A nanobody against bacterial ribosomal protein uS17

A lysine on one strand of uS17 meets the starting nanobody in three ways: through a salt bridge, through side-chain packing and through a backbone hydrogen bond. This target is a protein of the bacterial small ribosomal subunit. All structures and outcomes below come from a computer model, so they are plausible predictions that no experiment has checked.

Target sequence: MSERGFNRTIKGVVVSNKMDKTIVIRAERLVKHPVFHKYTRKHVKYMVHDEKNECKVGDTVIVMESRPLSRLKRWRMLRIVAKAE

Starting nanobody: QVQLVESGGGLVQPGGSLRLSCAASGFTSPIELMAWFRQAPGKEREGVSWLYPSDGYTTYVDSVKDRFTISRHNANNTVYLQMNMLKPEDTAIYYCAAIPESRLRPGVVVDYYWGQGTQVTVSS

The two are predicted to dock like this:
């Protein structure tokens, strides 16, 4: 088991930017069904720190895992890779 | 067989400079994201700088902004980290990392391919 720290990355879509320096993105996780022993896709939301308040709903972003910036924020903005029209 | 090989680490005095290099090979799709991470003694590995080869976009964590520059050689998938004004707190093992386009799909949490690391020591 490697000690990676906060190294993972998500490419996701902004679904909320109502809070100061905070966006919410939607992503997927593969969740193992306890009975059927197969994986299903579930949508999950992540709270992401947007220091510059630059994101809009519908933007596609890349974010990185980080030390908690608040009780619920464990992700921060790296880049907007596609803007909403 | 993906390989990332770092070089250029060493011992330097505070205020000095070092240039790290990373040679990437074995990728079968274009690299979407190249990065440098570091792990200081007793701490978790943390991101330092990122580069997007497609258009050259770069970003940095605040603690190294204006001191470190990430860049690449266009032909070789070689990435560099120029480190200026080094401080004792920059002492760490520095890792090259990359995510190919095929791995970074929308909505999926992904991890990097990792190099072996190179030691940087800033003596005080």
């Amino acid at each position: 088991m490697s000690e990676r720290g906060f190294n993972r990355t998500i490419k996701g879509v902004v679904v909320s930017n109502k809070m100061d320096k905070t966006i919410v993105i939607r992503a997927e996780r593969l969740v193992k069904h306890p009975v059927f022993h197969k994986y299903t896709r579930k949508h999950v939301k992540y709270m992401v720190h947007d220091e510059k308040n630059e994101c809009k709903v519908g933007d596609t972003v890349i974010v990185m895992e980080s030390r908690p910036l608040s009780r619920l924020k464990r992700w921060r903005m790296l880049r907007i890779v596609a803007k909403a029209e | 067989q993906v390989q990332l090989v770092e070089s250029g680490g060493g011992l330097v005095q505070p205020g000095g400079s070092l240039r790290l290099s990373c040679a990437a090979s074995g990728f079968t799709s274009p690299i979407e994201l190249m990065a440098w991470f570091r792990q200081a003694p007793g701490k978790e590995r943390e991101g330092v700088s990122w580069l997007y080869p497609s258009d050259g976009y770069t970003t940095y964590v605040d603690s190294v902004k204006d001191r470190f520059t990430i860049s690449r050689h266009n032909a070789n998938n070689t990435v560099y980290l120029q480190m200026n004004m080094l401080k004792p707190e920059d002492t760490a093992i520095y890792y090259c990392a990359a995510i190919p386009e095929s791995r970074l799909r929308p909505g999926v949490v992904v991890d990097y391919y990792w190099g072996q690391g190179t030691q940087v020591t800033v003596s005080s």

Numbering runs sequentially along each chain and follows no antibody scheme. The lysine is target K11. The binder's CDR3 loop lies along target R8 to K11, and its CDR1 residue E32 supplies the salt bridge. CDR2 covers target I62, M64, L78 and R79, while the framework touches target F6 and N7. Mutations are always in the binder, and each design is compared with its parent, the best design so far.

Design 1. What does W50I + L104W + G107Y + V109Y do across CDR2 and CDR3?

Result: The design is far inferior by the score, and the model cannot place it reliably. In the parent, W50 rests on target M64 and L78, L104 on K11, and V109 on R8 and I10, while the G107 backbone bonds to target K11 and E28. Shrinking one side chain and enlarging three may spoil the fit, but no single mutation can be blamed.

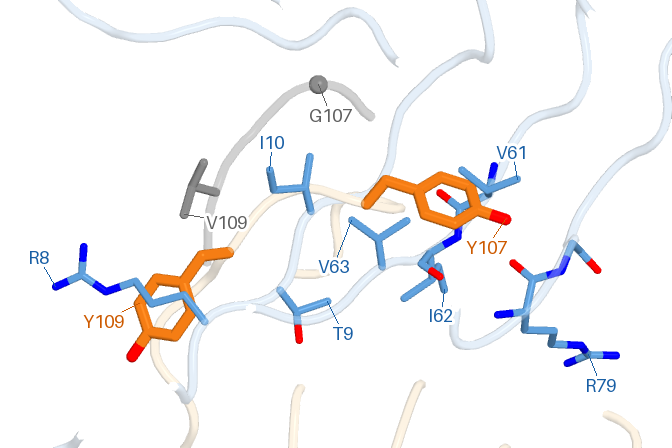
G107Y and V109Y are overlaid on the parent's pose near target R8, T9, I10 and I62, with old side chains gray, new ones orange and target residues blue. Here and below, any dashes link polar atoms that lie close in one sampled model; only those that persist from model to model count as bonds in the text.

Design 2. What happens with Y57F in CDR2?

Result: By the score it is level with the parent, which stays. Phenylalanine lies against target R79 just as tyrosine does, suggesting that the ring makes the contact and the hydroxyl adds little.

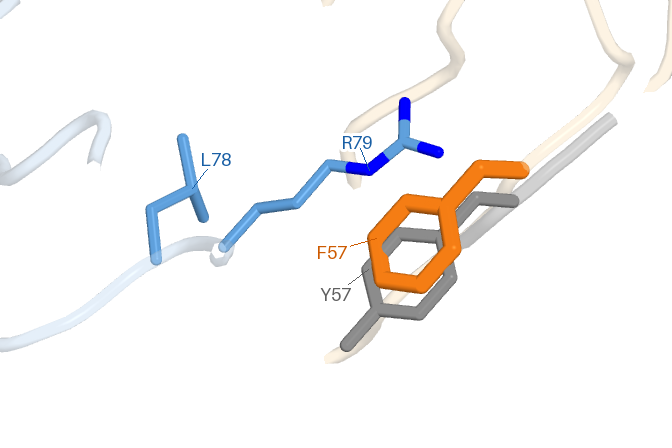
Y57F is shown with target L78 and R79.

Design 3. How does D55N in CDR2 fare?

Result: The score rates it far inferior. The parent's D55 forms a salt bridge with target R79, and the mutant has no dependable pose. Asparagine is nearly the same size as aspartate but neutral, so the negative charge appears to be what this position needs.

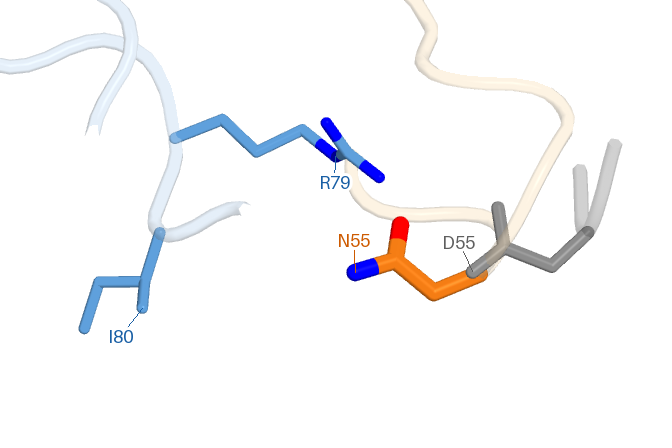
D55N is shown with target R79 and I80.

Design 4. What comes of Y57H + T59P, both in CDR2?

Result: This pair is far inferior by the score, and its placement is uncertain. In the parent, Y57 leans on target R79 and T59 only grazes target L78. Histidine offers a smaller, more polar ring, and proline restricts the backbone. Either could be responsible.

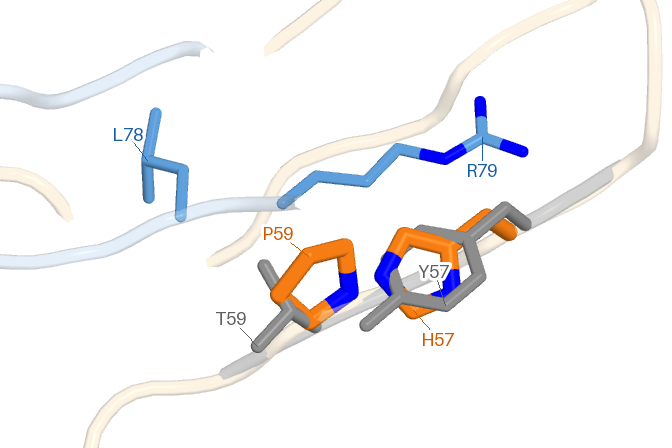
Y57H and T59P are overlaid on the parent's pose beside target L78 and R79.

Design 5. What does Y57W do in CDR2?

Result: It is superior by the score and becomes the parent. Tryptophan keeps the contact with target R79 and also reaches L78, probably because its larger ring can span both side chains. Binder Y52 shifts from target I62 to V81, and binder Y112 loses its hydrogen bond to target T9.

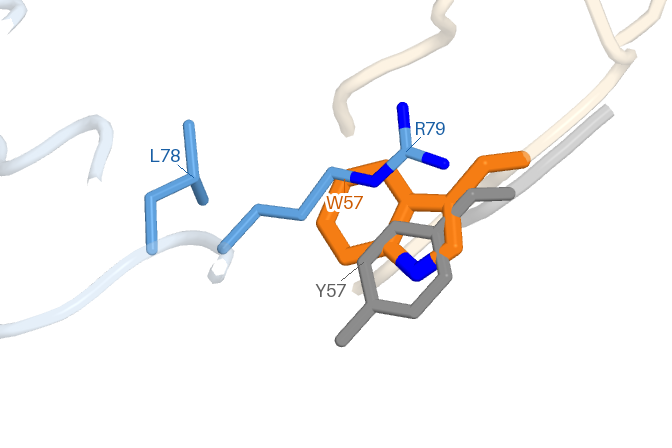
Y57W is shown with target L78 and R79.

Design 6. How does L104F in CDR3 compare?

Result: The score is essentially unchanged, and the mutation is not kept. Leucine touches target K11 and I62, and with phenylalanine the residue adds packing on I10 and a backbone hydrogen bond to K11. Meanwhile, binder Y112 replaces V110 in packing against target T9. Extra contacts do not always make a better design.

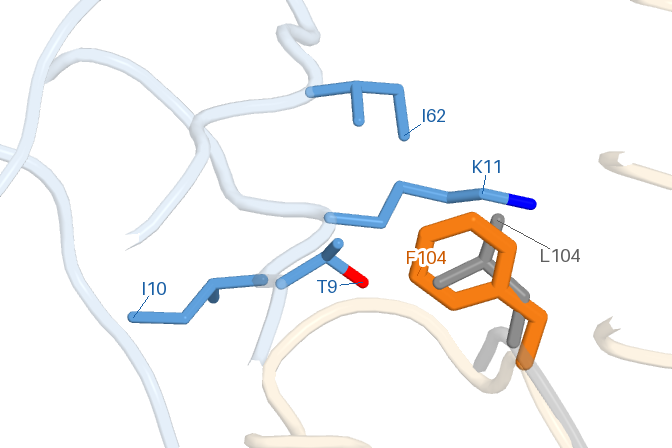
L104F is shown with target T9, I10, K11 and I62.

Design 7. What is the effect of D55N + P106I + D111E + Y112W, in CDR2 and CDR3?

Result: By the score, the combination is far inferior. I106 adds a contact with target T60, E111 gains a salt bridge to target R4, and W112 hydrogen-bonds to target T9 and the N7 backbone. However, N55 only brushes target R79. Given Design 3, the missing salt bridge there is the likeliest cause, and the new contacts do not make up for it.

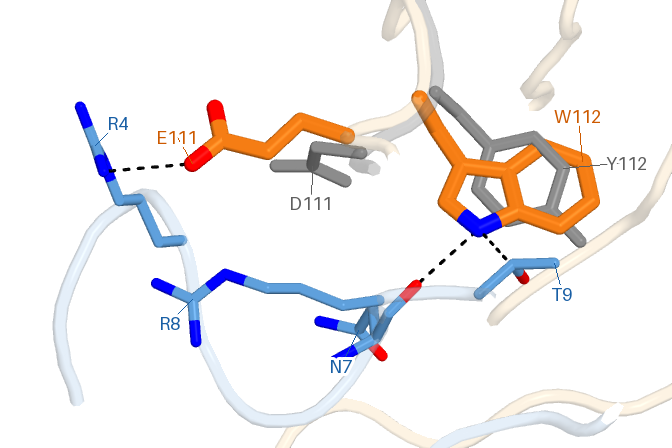
D111E and Y112W are shown with target R4, N7, R8 and T9.

Design 8. What happens with D111N in CDR3?

Result: Mutant and parent are comparable by the score, so D111 stays. Both side chains lie against target R8. The same substitution is costly at binder position 55, but this aspartate makes no salt bridge, which may explain why its charge is dispensable.

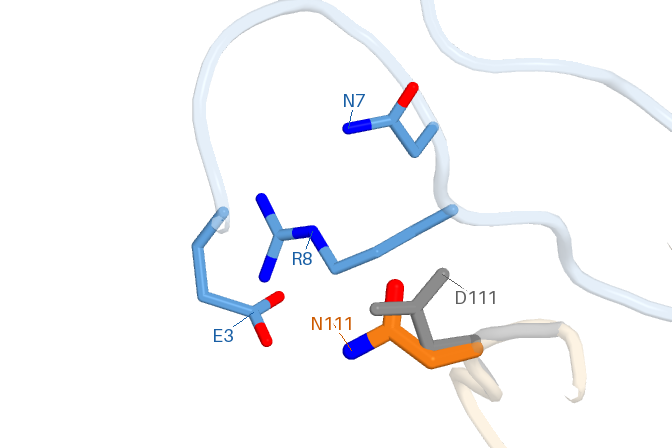
D111N is shown with target E3, N7 and R8.

Design 9. How does Y52F in CDR2 fare?

Result: It roughly ties with the parent by the score and is set aside. Tyrosine contacts target R79 and V81, whereas phenylalanine contacts I62, L78 and R79. Binder W57 loses its hold on target L78, so the packing seems merely redistributed, with little role for the hydroxyl.

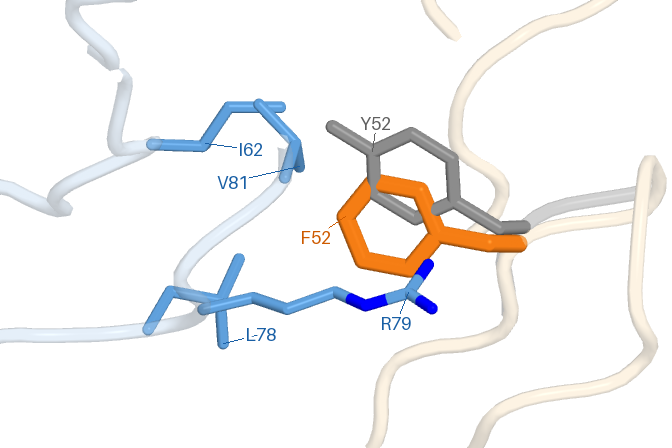
Y52F is shown with target I62, L78, R79 and V81.

Design 10. What does L104F + G107N do in CDR3?

Result: The score shows no real difference, and the parent stands. F104 adds packing on target T9 and a backbone hydrogen bond to K11. N107 preserves glycine's backbone bonds to target K11 and E28 while its side chain touches A27. Position 107 can therefore accommodate a modest side chain.

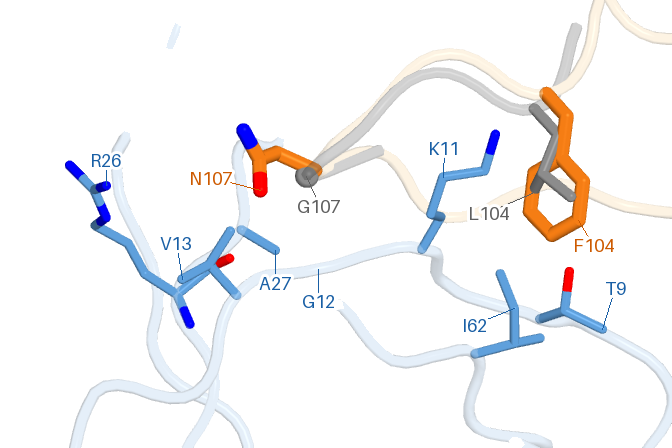
G107N and L104F are shown with target T9, K11, V13, A27 and I62.

Design 11. What comes of Y52D + T59V in CDR2?

Result: The pair is far inferior by the score, with no trustworthy pose. The parent's Y52 rests on target R79 and V81, and its T59 hardly meets the target. Aspartate removes the ring and brings a charge to a largely nonpolar patch, a plausible cause, although T59V is not tested separately.

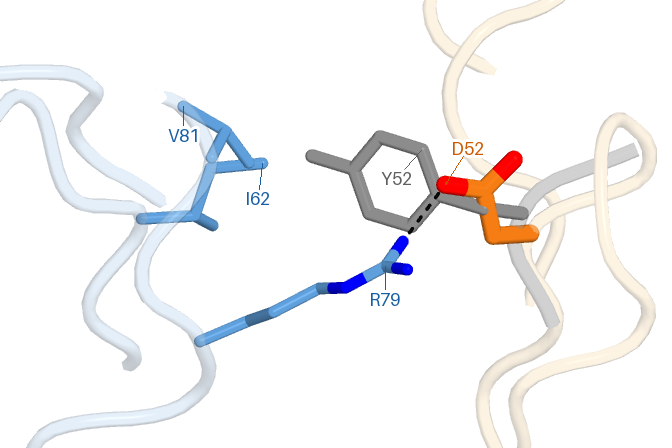
Y52D is shown with target I62, R79 and V81.

Design 12. How does V110H in CDR3 compare?

Result: The score marks it as inferior. Histidine retains the backbone hydrogen bond to target T9 but not valine's packing there, and binder V109 loses contact with target Y46. That T9 packing also disappears in Designs 6 and 10 at no clear cost, so a better guess is that the bulkier ring disturbs this stretch of the loop.

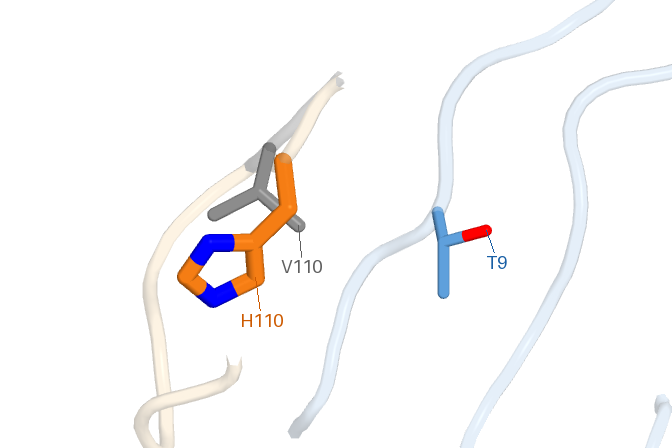
V110H is shown with target T9.

Design 13. What is the effect of Y52D + D55I + L104A + R105T, in CDR2 and CDR3?

Result: It is far inferior by the score, and the model finds no convincing placement. The mutations remove D55's salt bridge to target R79, Y52's ring against R79 and V81, and most of L104's side chain against target K11 and I62. R105 has only a glancing contact to lose. Losing the D55 charge could suffice, but the shares cannot be separated.

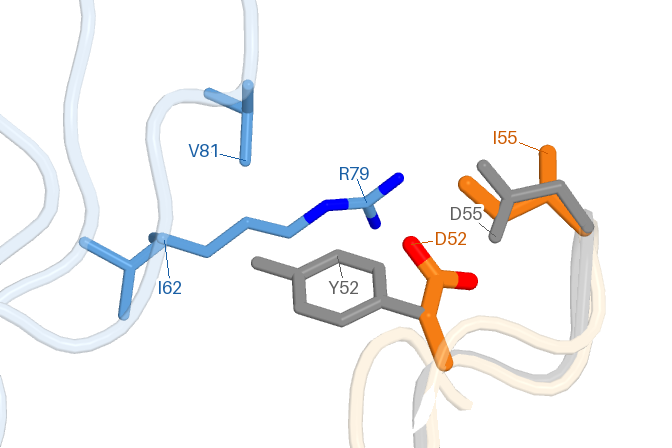
Y52D and D55I are overlaid on the parent's pose near target I62, R79 and V81.

Design 14. What happens with E32Y + Y112N, in CDR1 and CDR3?

Result: This design comes out far inferior by the score and has no reliable pose. In the parent, E32 pairs with target K11 and Y112 lies against target N7. The lost charge, the added bulk at position 32 or the missing ring at 112 could each contribute.

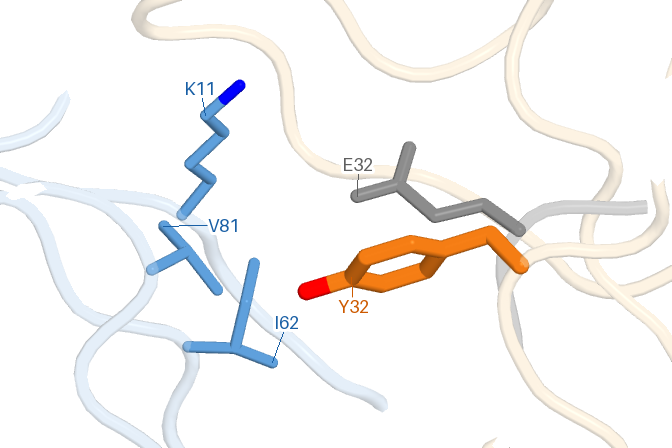
E32Y is shown with target K11, I62 and V81.

Design 15. How does E32T + P106L, in CDR1 and CDR3, fare?

Result: It is on a par with the parent by the score and is not carried forward. T32 gives up the salt bridge to target K11 and makes no lasting contact. L106 extends proline's packing on target K11 to G12 and V13. Either this salt bridge matters little or the new packing offsets its loss.

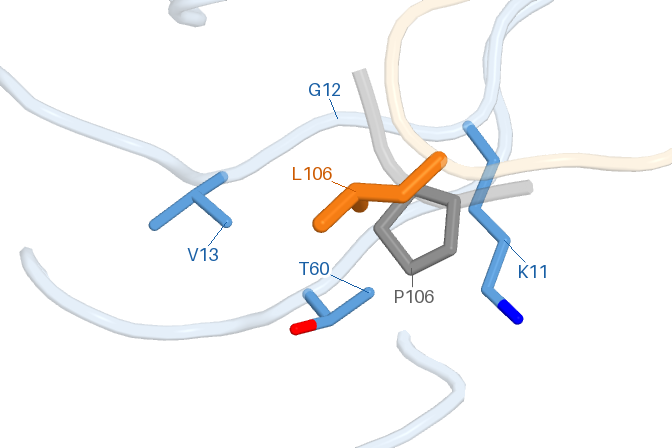
P106L is shown with target K11, G12, V13 and T60.

Design 16. What does L104F + P106L + G107N + V110T do in CDR3?

Result: The design is superior by the score, and all four mutations pass into the new parent. F104 covers target T9, I10, K11 and I62, and L106 covers K11, G12 and V13. N107 keeps its backbone bonds and adds a hydrogen bond to the target V13 backbone. T110, shaped much like valine, holds the backbone bond to target T9 without packing there. Binder Y52 also regains target I62. Broader coverage of the strand may explain the gain, but no one mutation can claim it.

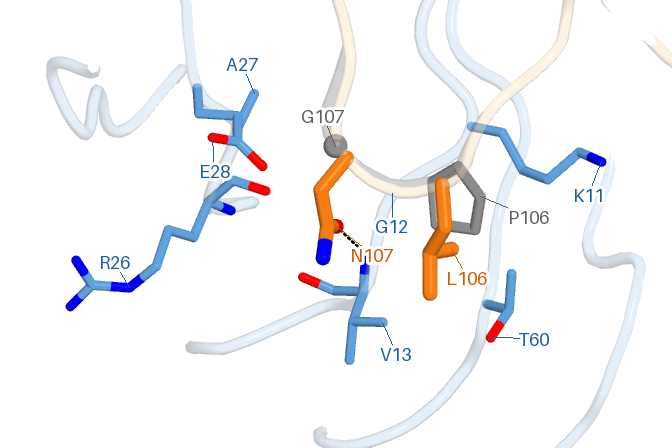
G107N and P106L are shown with target K11, G12, V13, A27 and E28.

Design 17. What comes of Y52L + P100D, in CDR2 and CDR3?

Result: By the score this pair is superior, and both mutations are kept. L52 stays against target R79 but loses tyrosine's contact with I62. Neither proline nor aspartate at position 100 touches the target consistently, yet binder V109 gains a backbone hydrogen bond to target E28. Replacing proline might let CDR3 settle differently, though the contacts do not establish which mutation helps.

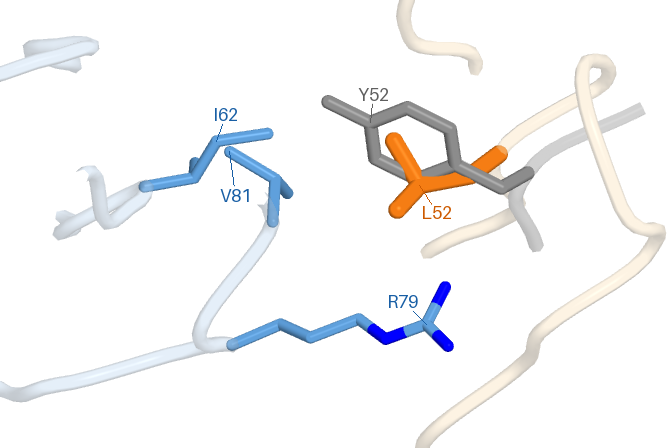
Y52L is shown with target I62, R79 and V81.

Design 17 is the best overall. It carries Y52L + Y57W + P100D + L104F + P106L + G107N + V110T, is far superior to the start by the score, and has a confidently predicted interface.

Final nanobody: QVQLVESGGGLVQPGGSLRLSCAASGFTSPIELMAWFRQAPGKEREGVSWLLPSDGWTTYVDSVKDRFTISRHNANNTVYLQMNMLKPEDTAIYYCAAIDESRFRLNVVTDYYWGQGTQVTVSS

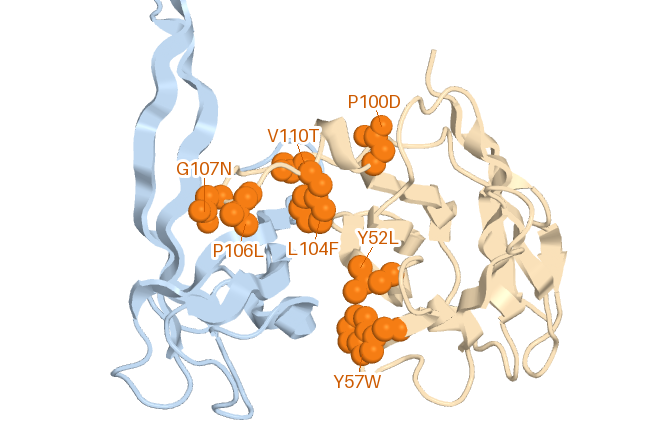
The final complex is shown with the target pale blue, the binder pale orange and the side chains that differ from the start as orange spheres.

The predictions favor a binder that holds two parts of this target. Around target R79, they favor aspartate at binder position 55 for the salt bridge, tryptophan at 57 to span target L78 and R79, and a hydrophobic side chain at 52 that need not be aromatic. Binder W50 remains against target M64 and L78, though it is never changed alone.

Along the target strand from T9 to V13 and at nearby E28, the predictions favor backbone hydrogen bonds from binder positions 107, 109 and 110. The preferred side chains, supported as a group, are phenylalanine at 104, leucine at 106, asparagine at 107 and a compact threonine at 110. Aspartate at 100 is favored together with leucine at 52. Charge appears less critical at binder positions 32 and 111.

The clearest things to avoid are neutralizing binder D55 and placing histidine at 110. Aspartate at 52, proline at 59, the loss of the ring at 112 and large aromatics at 107 and 109 also deserve caution, although each appears only alongside other mutations.